# A nanobody against a VapC-family toxin: swaps across the predicted interface

## The surface the binder covers

The binder covers a mostly helical, largely hydrophobic face of a VapC-family toxin from a type II toxin-antitoxin system of Micrococcales, with arginines at its edge. The binder is a nanobody (VHH). All structures and binding outcomes described here are computed by a structure prediction model, not measured.

Target sequence: MIVLDTNVVSEPLSRVPDQNVLRWIAEHATDLAITSITVAELRFGVQRMTEGRRRDHLAAAVHDLIVGAAERILPFDAEAADTAGRLRARRESVGRLVSAEDTMIAAICLAGGHALATRNTRDFDDAGVELHNPWAD

Starting nanobody sequence, the first template: QVQLVESGGGLVQPGGSLRLSCAASGSILSILTMGWYRQAPGEQRESVASMGIFGNTKYADSVKGRFTISRDNAKNTVALQMNSLKPEDTAVYYCHAFLVARGDFADYWGQGTQVTVSS

Folding the sequences together gives this model.
Amino acid sequence: MIVLDTNVVSEPLSRVPDQNVLRWIAEHATDLAITSITVAELRFGVQRMTEGRRRDHLAAAVHDLIVGAAERILPFDAEAADTAGRLRARRESVGRLVSAEDTMIAAICLAGGHALATRNTRDFDDAGVELHNPWAD
Amino acid sequence: QVQLVESGGGLVQPGGSLRLSCAASGSILSILTMGWYRQAPGEQRESVASMGIFGNTKYADSVKGRFTISRDNAKNTVALQMNSLKPEDTAVYYCHAFLVARGDFADYWGQGTQVTVSS
């Protein structure tokens, strides 16, 4: 499957979404997955918004995504966690640290043999993961 | 302004089929969800089927296995293939979209199309 990082999943929810990303999502829709890390990040993003109609609509959209994607939500399990620790240590040793969340998402992909869709393919070009950039192609 | 226009309703015998179509037009930035609701006389409007931008689908239990939703994101259209129709499916069917236009999220509704299943 192709795992979406949180930025890819968030693009359709933005005020001015990139049309190349929307087209790319539509073309690959049956192969897409998200991680439990992205679920947590989406929920945090919604919950921190000012209360109101916009927050309620976005919360409903995130809820529908989570329910509809159920079997395509990949867990951060023990195997992925072990992989994340190894990846973080290696990347720290060469000065290529990324966020903890991005490291965990990449580790889920490595452990499960999935591709990763991300805007920032250069952050992961040495991680051994097949990469897609929906903004570029 | 955003407009949803339904088509494909009509009268059909039990066991028959209909295909509903809906096109969304206007200055639309992103359509997060498109789908169908229905309302029979004296009843509350109920969700029938929907499809999110990631291809995730949701169906009411009463139509699962008989109805199929499809979406063409390039044309901002959604269709509902309704097979094995029953008299209980008789209702006004409304196209619904949750979308971003001019930087804000909103629900949009079509005018409705009548489906009548009559022996």
């Amino acid at each position: 499957m192709i795992v979406l990082d949180t930025n890819v999943v968030s693009e359709p929810l933005s005020r001015v979404p990139d049309q190349n990303v929307l087209r790319w999502i539509a073309e690959h829709a049956t192969d897409l997955a998200i991680t439990s890390i992205t679920v947590a990040e989406l929920r945090f993003g919604v919950q921190r918004m000012t209360e109101g109609r916009r927050r309620d609509h976005l919360a409903a959209a995130v809820h529908d995504l989570i329910v509809g994607a159920a079997e395509r939500i990949l867990p951060f399990d023990a195997e992925a966690a072990d992989t994340a620790g190894r990846l973080r240590a290696r990347r720290e040793s060469v000065g290529r640290l990324v966020s903890a969340e991005d490291t965990m998402i990449a580790a889920i992909c490595l452990a499960g043999g999935h591709a990763l869709a991300t805007r920032n393919t250069r952050d992961f070009d040495d991680a051994g993961v097949e990469l897609h950039n929906p903004w570029a192609d | 302004q955003v407009q949803l226009v339904e088509s494909g309703g009509g009268l059909v015998q039990p066991g028959g089929s209909l295909r509903l179509s809906c096109a969304a037009s206007g200055s639309i930035l992103s359509i997060l969800t498109m789908g169908w609701y229905r309302q029979a006389p004296g009843e509350q409007r109920e969700s029938v089927a929907s499809m999110g931008i990631f291809g995730n689908t949701k169906y009411a239990d009463s139509v699962k296995g008989r109805f199929t939703i499809s979406r063409d994101n390039a044309k901002n259209t959604v269709a509902l293939q309704m097979n094995s129709l029953k008299p209980e499916d008789t209702a006004v069917y409304y196209c619904h979209a949750f979308l971003v236009a001019r930087g804000d999220f909103a629900d949009y509704w079509g005018q409705g199309t009548q489906v009548t299943v009559s022996s």

Residues are numbered sequentially along each chain. In the starting model, the binder's CDR1 lies over target residues P12, L13 and P17. CDR2 puts F54 among L4, V9, I25 and L65, while K58 forms a salt bridge with D64. In CDR3, F105 packs on L13, R54, H57 and L58, D104 pairs with R54, and F98 packs on H57.

## CDR1 and its partners in CDR2 and CDR3

The first variant is L32→S/F98→L, one swap in CDR1 and one in CDR3. Carrying L32→S/F98→L, the complex is predicted to be less stable than the template, which stays in place. In the template, L32 packs on the target's P12 and L13, and F98 on H57. The model places neither new side chain with confidence. Serine is smaller and more polar than leucine, so it probably suits the hydrophobic P12 and L13 less well, though the two swaps are not separated.

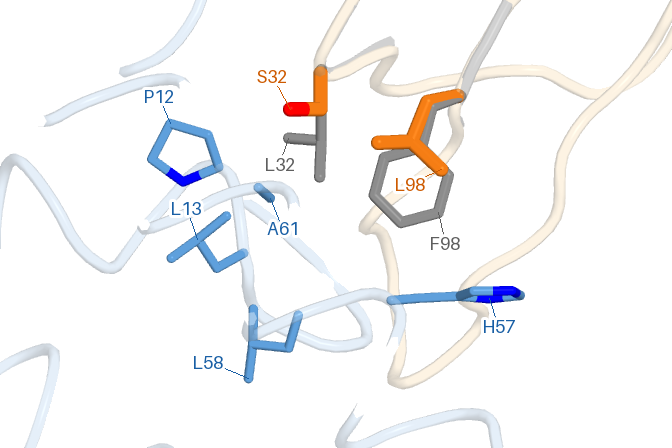
L32→S and F98→L, with the variant laid onto the earlier design's pose: old side chains gray, new ones orange, and target residues P12, L13, H57, L58 and A61 blue. Dashes in these pictures mark polar contacts in a single prediction; only those that persist from model to model count as bonds in the text.

The next variant is L29→N/F54→H, in CDR1 and CDR2. With L29→N/F54→H in place, the target is predicted to be engaged worse than by the template, which is kept. L29 packs on P17 and its backbone hydrogen-bonds to Q19; F54 sits against L4, V9, I25 and L65. Neither replacement has a reliable modelled position. Both are more polar than the originals, a likely mismatch for such a greasy patch, but the cost cannot be assigned to one of them.

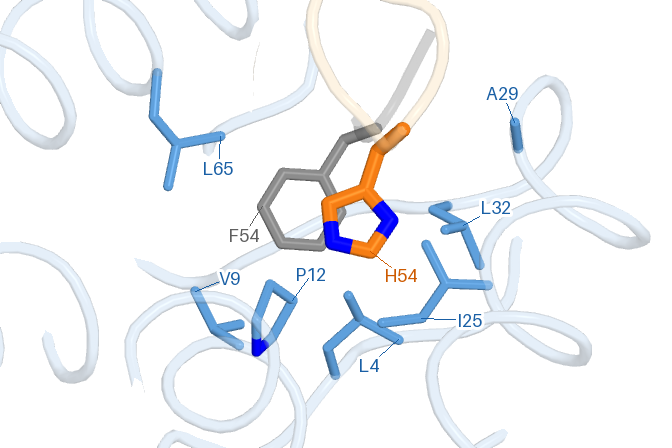
F54→H, with the variant laid onto the earlier design's pose, beside target residues L4, V9, P12, I25, A29, L32 and L65.

The next variant is I28→D/A106→G, at the start of CDR1 and late in CDR3. With I28→D/A106→G, the binder is predicted to bind the target much more tightly, and this becomes the template. I28 has no steady contact, whereas D28 lightly touches Q19; A106's slight touch on H57 disappears with glycine. Elsewhere, F54 gains packing on L32 and A69, and I53 moves from P12 to L65. L29 gives up its packing on P17 and its backbone hydrogen bond to Q19. A polar aspartate probably suits the polar Q19 better than isoleucine does, but the share owed to each swap is unknown.

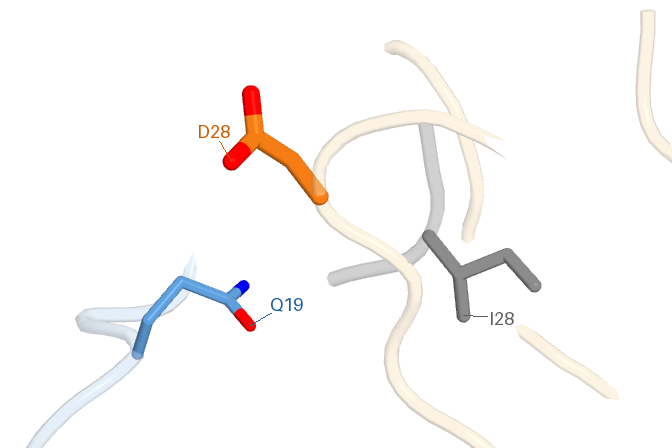
I28→D, with the old binder laid onto the new pose, beside target residue Q19.

The next variant is S30→I/G103→Q, again pairing CDR1 with CDR3. Tagged S30→I/G103→Q, the binder now binds the target far less readily, according to the prediction, and the template stands. In the template, the S30 side chain hydrogen-bonds to the backbone of P12 and also packs on P12 and L22. G103 shares a backbone-to-backbone hydrogen bond with R15, and its backbone also bonds to R54. Neither new residue is confidently placed. Isoleucine's side chain cannot hydrogen-bond, which may account for part of the drop.

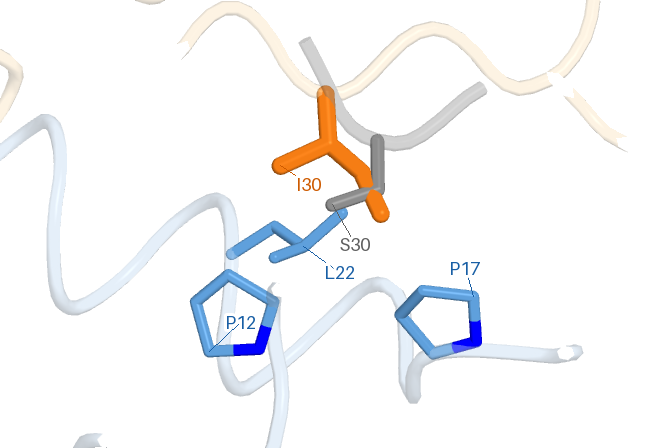
S30→I beside target residues P12, P17 and L22.

## The CDR2 loop and its neighbors

The next variant is I53→M/F54→L/F98→V, two adjacent swaps in CDR2 and one in CDR3. As far as binding the target goes, I53→M/F54→L/F98→V is predicted to be strongly detrimental, so the template is unchanged. There, I53 packs on L65 and F98 on A61. F54 packs on L32, I34, L65 and A69, and its backbone hydrogen-bonds to R72. None of the three replacements settles into a confident position. All of them remain hydrophobic, so the contacts alone do not explain so large a loss.

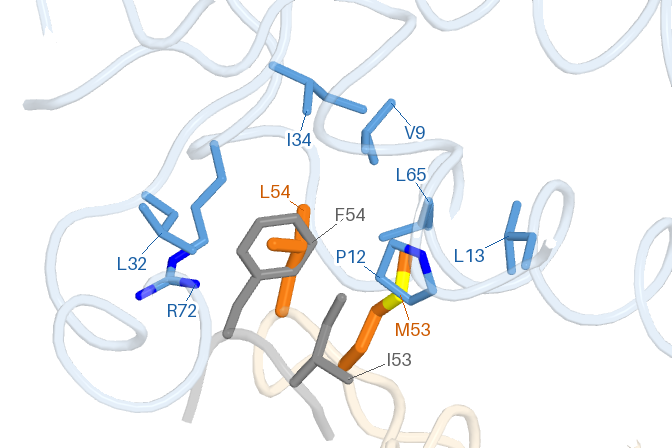
I53→M and F54→L beside target residues V9, P12, L13, L32, I34, L65 and R72.

The next variant is L29→F/F54→L/F98→Y, with one swap in each CDR. Carrying L29→F/F54→L/F98→Y, the complex is predicted to be far less stable than the template, which is retained. L29 only grazes Q19 and L22 beforehand, while F54 and F98 hold the contacts just described. Again the model is unsure where the new side chains go. Phenylalanine is bulkier than leucine and may fit poorly at position 29, but the three effects cannot be told apart.

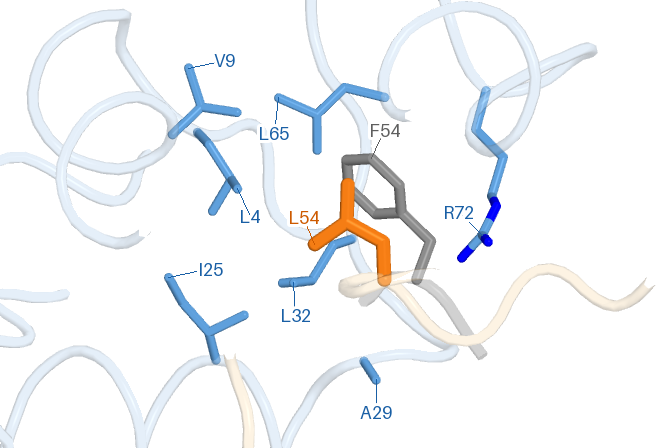
F54→L, with the variant laid onto the earlier design's pose, beside target residues L4, V9, I25, A29, L32, L65 and R72.

The next variant is N56→D/R102→D, in CDR2 and CDR3. With N56→D/R102→D in place, the target is predicted to be engaged better than by the template, and the pair is carried forward. Position 56 packs on G68 before and after. R102 lightly touches the target's R15; D102 has no steady contact, while neighboring G103 gains a backbone hydrogen bond to R15. Removing one of two like charges near each other probably helps, although N56→D may contribute as well.

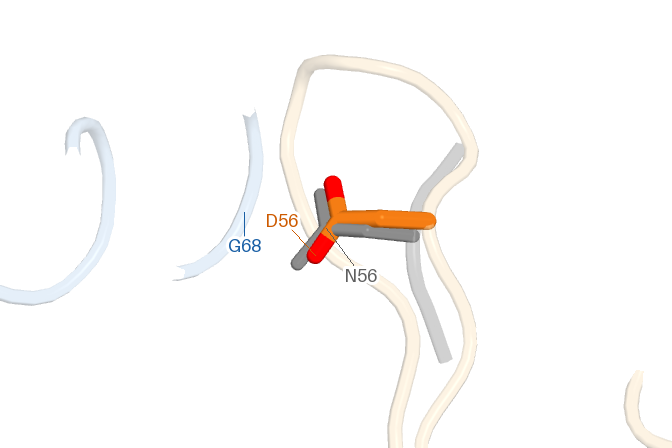
N56→D beside target residue G68.

The next variant is F54→L/G55→A/T57→I, all within CDR2. With F54→L/G55→A/T57→I, the binder is predicted to bind the target more tightly, and it becomes the template. L54 keeps its packing on L32, L65 and A69 and its backbone hydrogen bond to R72, but loses F54's contacts with I34 and G68. A55 adds a light touch on T30 to the one on A29, and position 57 has no steady contact either way. I53 also loses L65. The contacts, fewer overall, do not explain the gain; the smaller leucine may simply relieve crowding. F54→L also appears in two poorer variants, so its partners and background evidently matter.

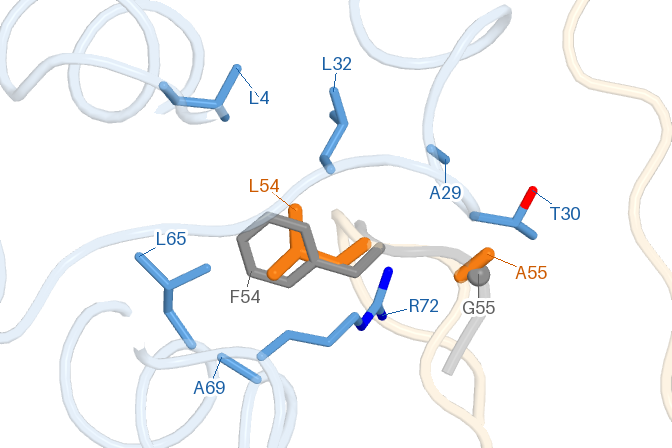
F54→L and G55→A beside target residues L4, A29, T30, L32, L65, A69 and R72.

The next variant is A55→T/K58→Y, also in CDR2. Tagged A55→T/K58→Y, the binder now binds the target far less readily, by prediction, and the template remains. T55 packs more firmly on A29, but Y58 loses K58's faint touch on V67. The pose shifts, costing S30 its packing on P17 and L54 its packing on A69. Tyrosine also lacks lysine's positive charge, which may matter near the target's acidic D64.

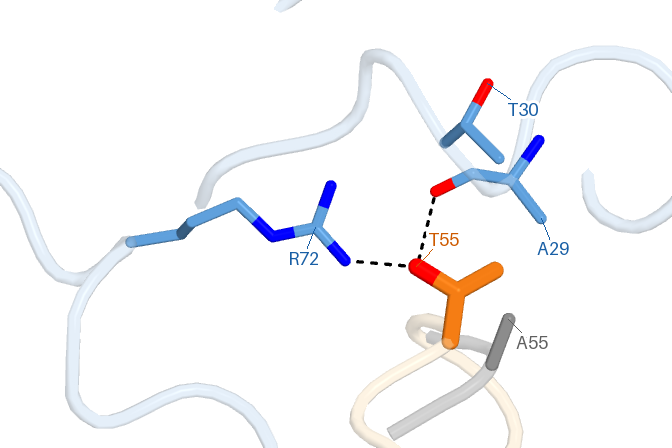
A55→T beside target residues A29, T30 and R72.

## CDR3 against the arginines and the H57 helix

The next variant is G103→V/F105→Y. As far as binding the target goes, G103→V/F105→Y is predicted to be strongly detrimental, leaving the template as it was. V103 packs on R15 and keeps a backbone hydrogen bond to R54, but loses those to R15. Y105 still packs on H57 and L58, and its side chain hydrogen-bonds to the backbone of L13, yet packing on L13 and R54 is gone. Valine's extra bulk may disturb the close backbone contact that glycine permits.

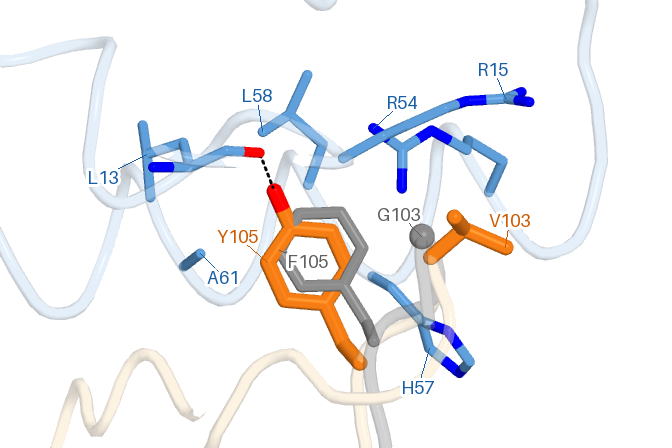
G103→V and F105→Y beside target residues L13, R15, R54, H57, L58 and A61.

The next variant is D28→S/F98→P/G103→P, spanning CDR1 and CDR3. Carrying D28→S/F98→P/G103→P, the complex is predicted to be far less stable than the template, which is kept. S28 only brushes Q19, where D28 packs on it; P98 trades packing on A61 for a light touch on H57. P103 packs on R15 but loses the backbone hydrogen bonds to R15 and R54. The pose shifts: L32 leaves L13 for L22, I25 and A26, and S30 loses its bond to P12. Proline cannot reproduce glycine's backbone hydrogen bonding, a probable part of the cost.

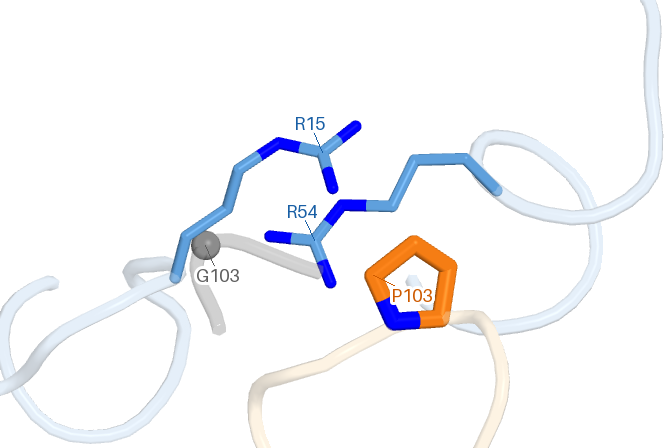
G103→P, with the old binder laid onto the new pose, beside target residues R15 and R54.

The next variant is L54→W/D104→E, in CDR2 and CDR3. With L54→W/D104→E in place, the target is predicted to be engaged worse than by the template, which stays. W54 adds packing on L4, I34 and G68 and a side-chain hydrogen bond to the backbone of L65. E104 keeps the salt bridge with R54 and adds one with R15. The contacts therefore do not explain the loss; tryptophan's size may strain the fit.

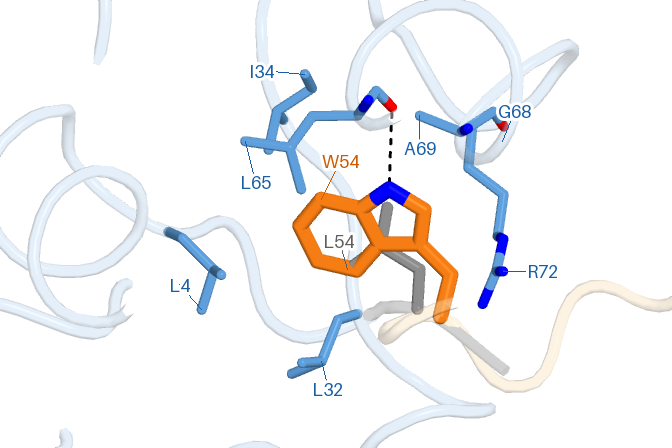
L54→W beside target residues L4, L32, I34, L65, G68, A69 and R72.

## CDR1, CDR2 and CDR3 in combination

The next variant is L29→A/K58→Y, in CDR1 and CDR2. With L29→A/K58→Y, the binder is predicted to bind the target less tightly, and the template holds. A29 keeps a light touch on L22 but loses the one on Q19, and Y58 again loses V67. These contacts are slight, so the loss of lysine's charge near D64 is a possible cause, not a demonstrated one.

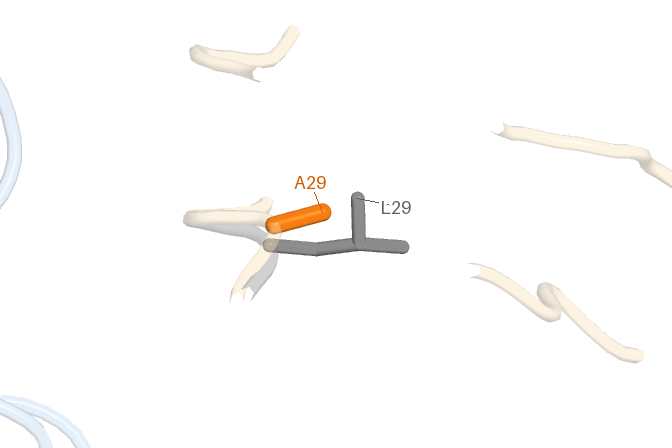
L29→A, where no target residue is close enough to be drawn.

The next variant is L32→S/F105→N, in CDR1 and CDR3. Tagged L32→S/F105→N, the binder now binds the target far less readily, the model predicts, and the template is unchanged. L32 packs on P12 and L13, and F105 on L13, R54, H57 and L58; neither replacement is placed with confidence. Two hydrophobic side chains give way to smaller, polar ones, which probably weakens the packing around L13.

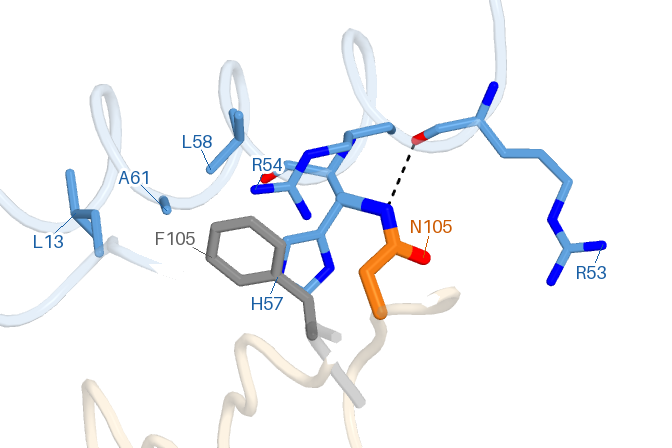
F105→N beside target residues L13, R53, R54, H57, L58 and A61.

The next variant is D56→E/G103→N/F105→E, in CDR2 and CDR3. As far as binding the target goes, D56→E/G103→N/F105→E is predicted to be strongly detrimental, and the template is retained. E56 still packs on G68 and adds A69. N103, however, only grazes Q19 and R23, and E105 lands on P17, Q19 and L22 in a different pose. A charged glutamate is probably a poor substitute for phenylalanine against L13 and L58, though the swaps are not isolated.

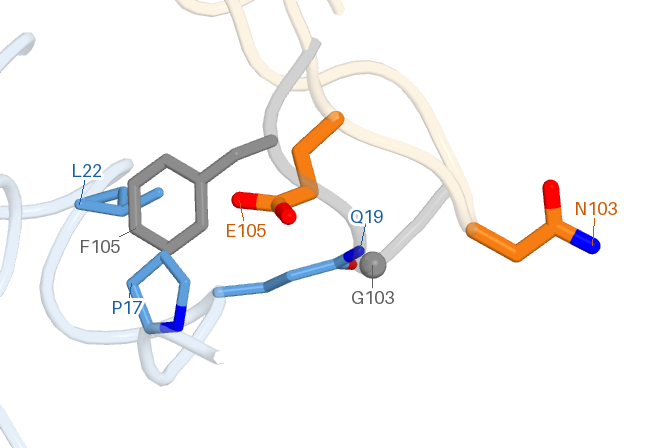
G103→N and F105→E, with the old binder laid onto the new pose, beside target residues P17, Q19 and L22.

## The resulting design

The overall best design carries I28→D/F54→L/G55→A/N56→D/T57→I/R102→D/A106→G relative to the start, and is predicted to bind far better than it.

Final nanobody sequence: QVQLVESGGGLVQPGGSLRLSCAASGSDLSILTMGWYRQAPGEQRESVASMGILADIKYADSVKGRFTISRDNAKNTVALQMNSLKPEDTAVYYCHAFLVADGDFGDYWGQGTQVTVSS

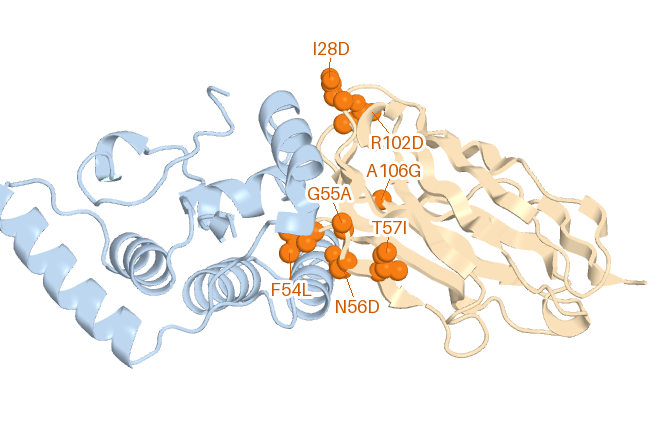
The whole final complex, with the target pale blue, the binder pale orange, and side chains that differ from the start shown as orange spheres.

## What this target wants from a binder

The predictions favor hydrophobic side chains at L32, over P12 and L13, and at F105, over L13, H57 and L58. Every variant altering either position scores poorly, including one that keeps an aromatic ring at 105, but always alongside another swap. Position 54 also favors a hydrophobic residue: leucine is accepted in the best design, while histidine and tryptophan appear only in poorer variants.

Small and polar residues matter too. S30 supplies a side-chain hydrogen bond to P12, and G103 brings its backbone close to R15 and R54. Glutamine, valine, proline and asparagine at 103 all accompany large predicted losses, so glycine looks worth keeping, even though no variant tests it alone.

Charge should follow the target. Aspartate suits position 28 beside Q19 and position 104 beside R54, and the model favors removing the arginine at 102, near R15. Lysine at 58 is the safer choice near D64, since both variants with tyrosine there fare worse. What to avoid, on these predictions, is polar substitution in the hydrophobic patches, bulk at 103, and the assumption that more contacts mean better binding.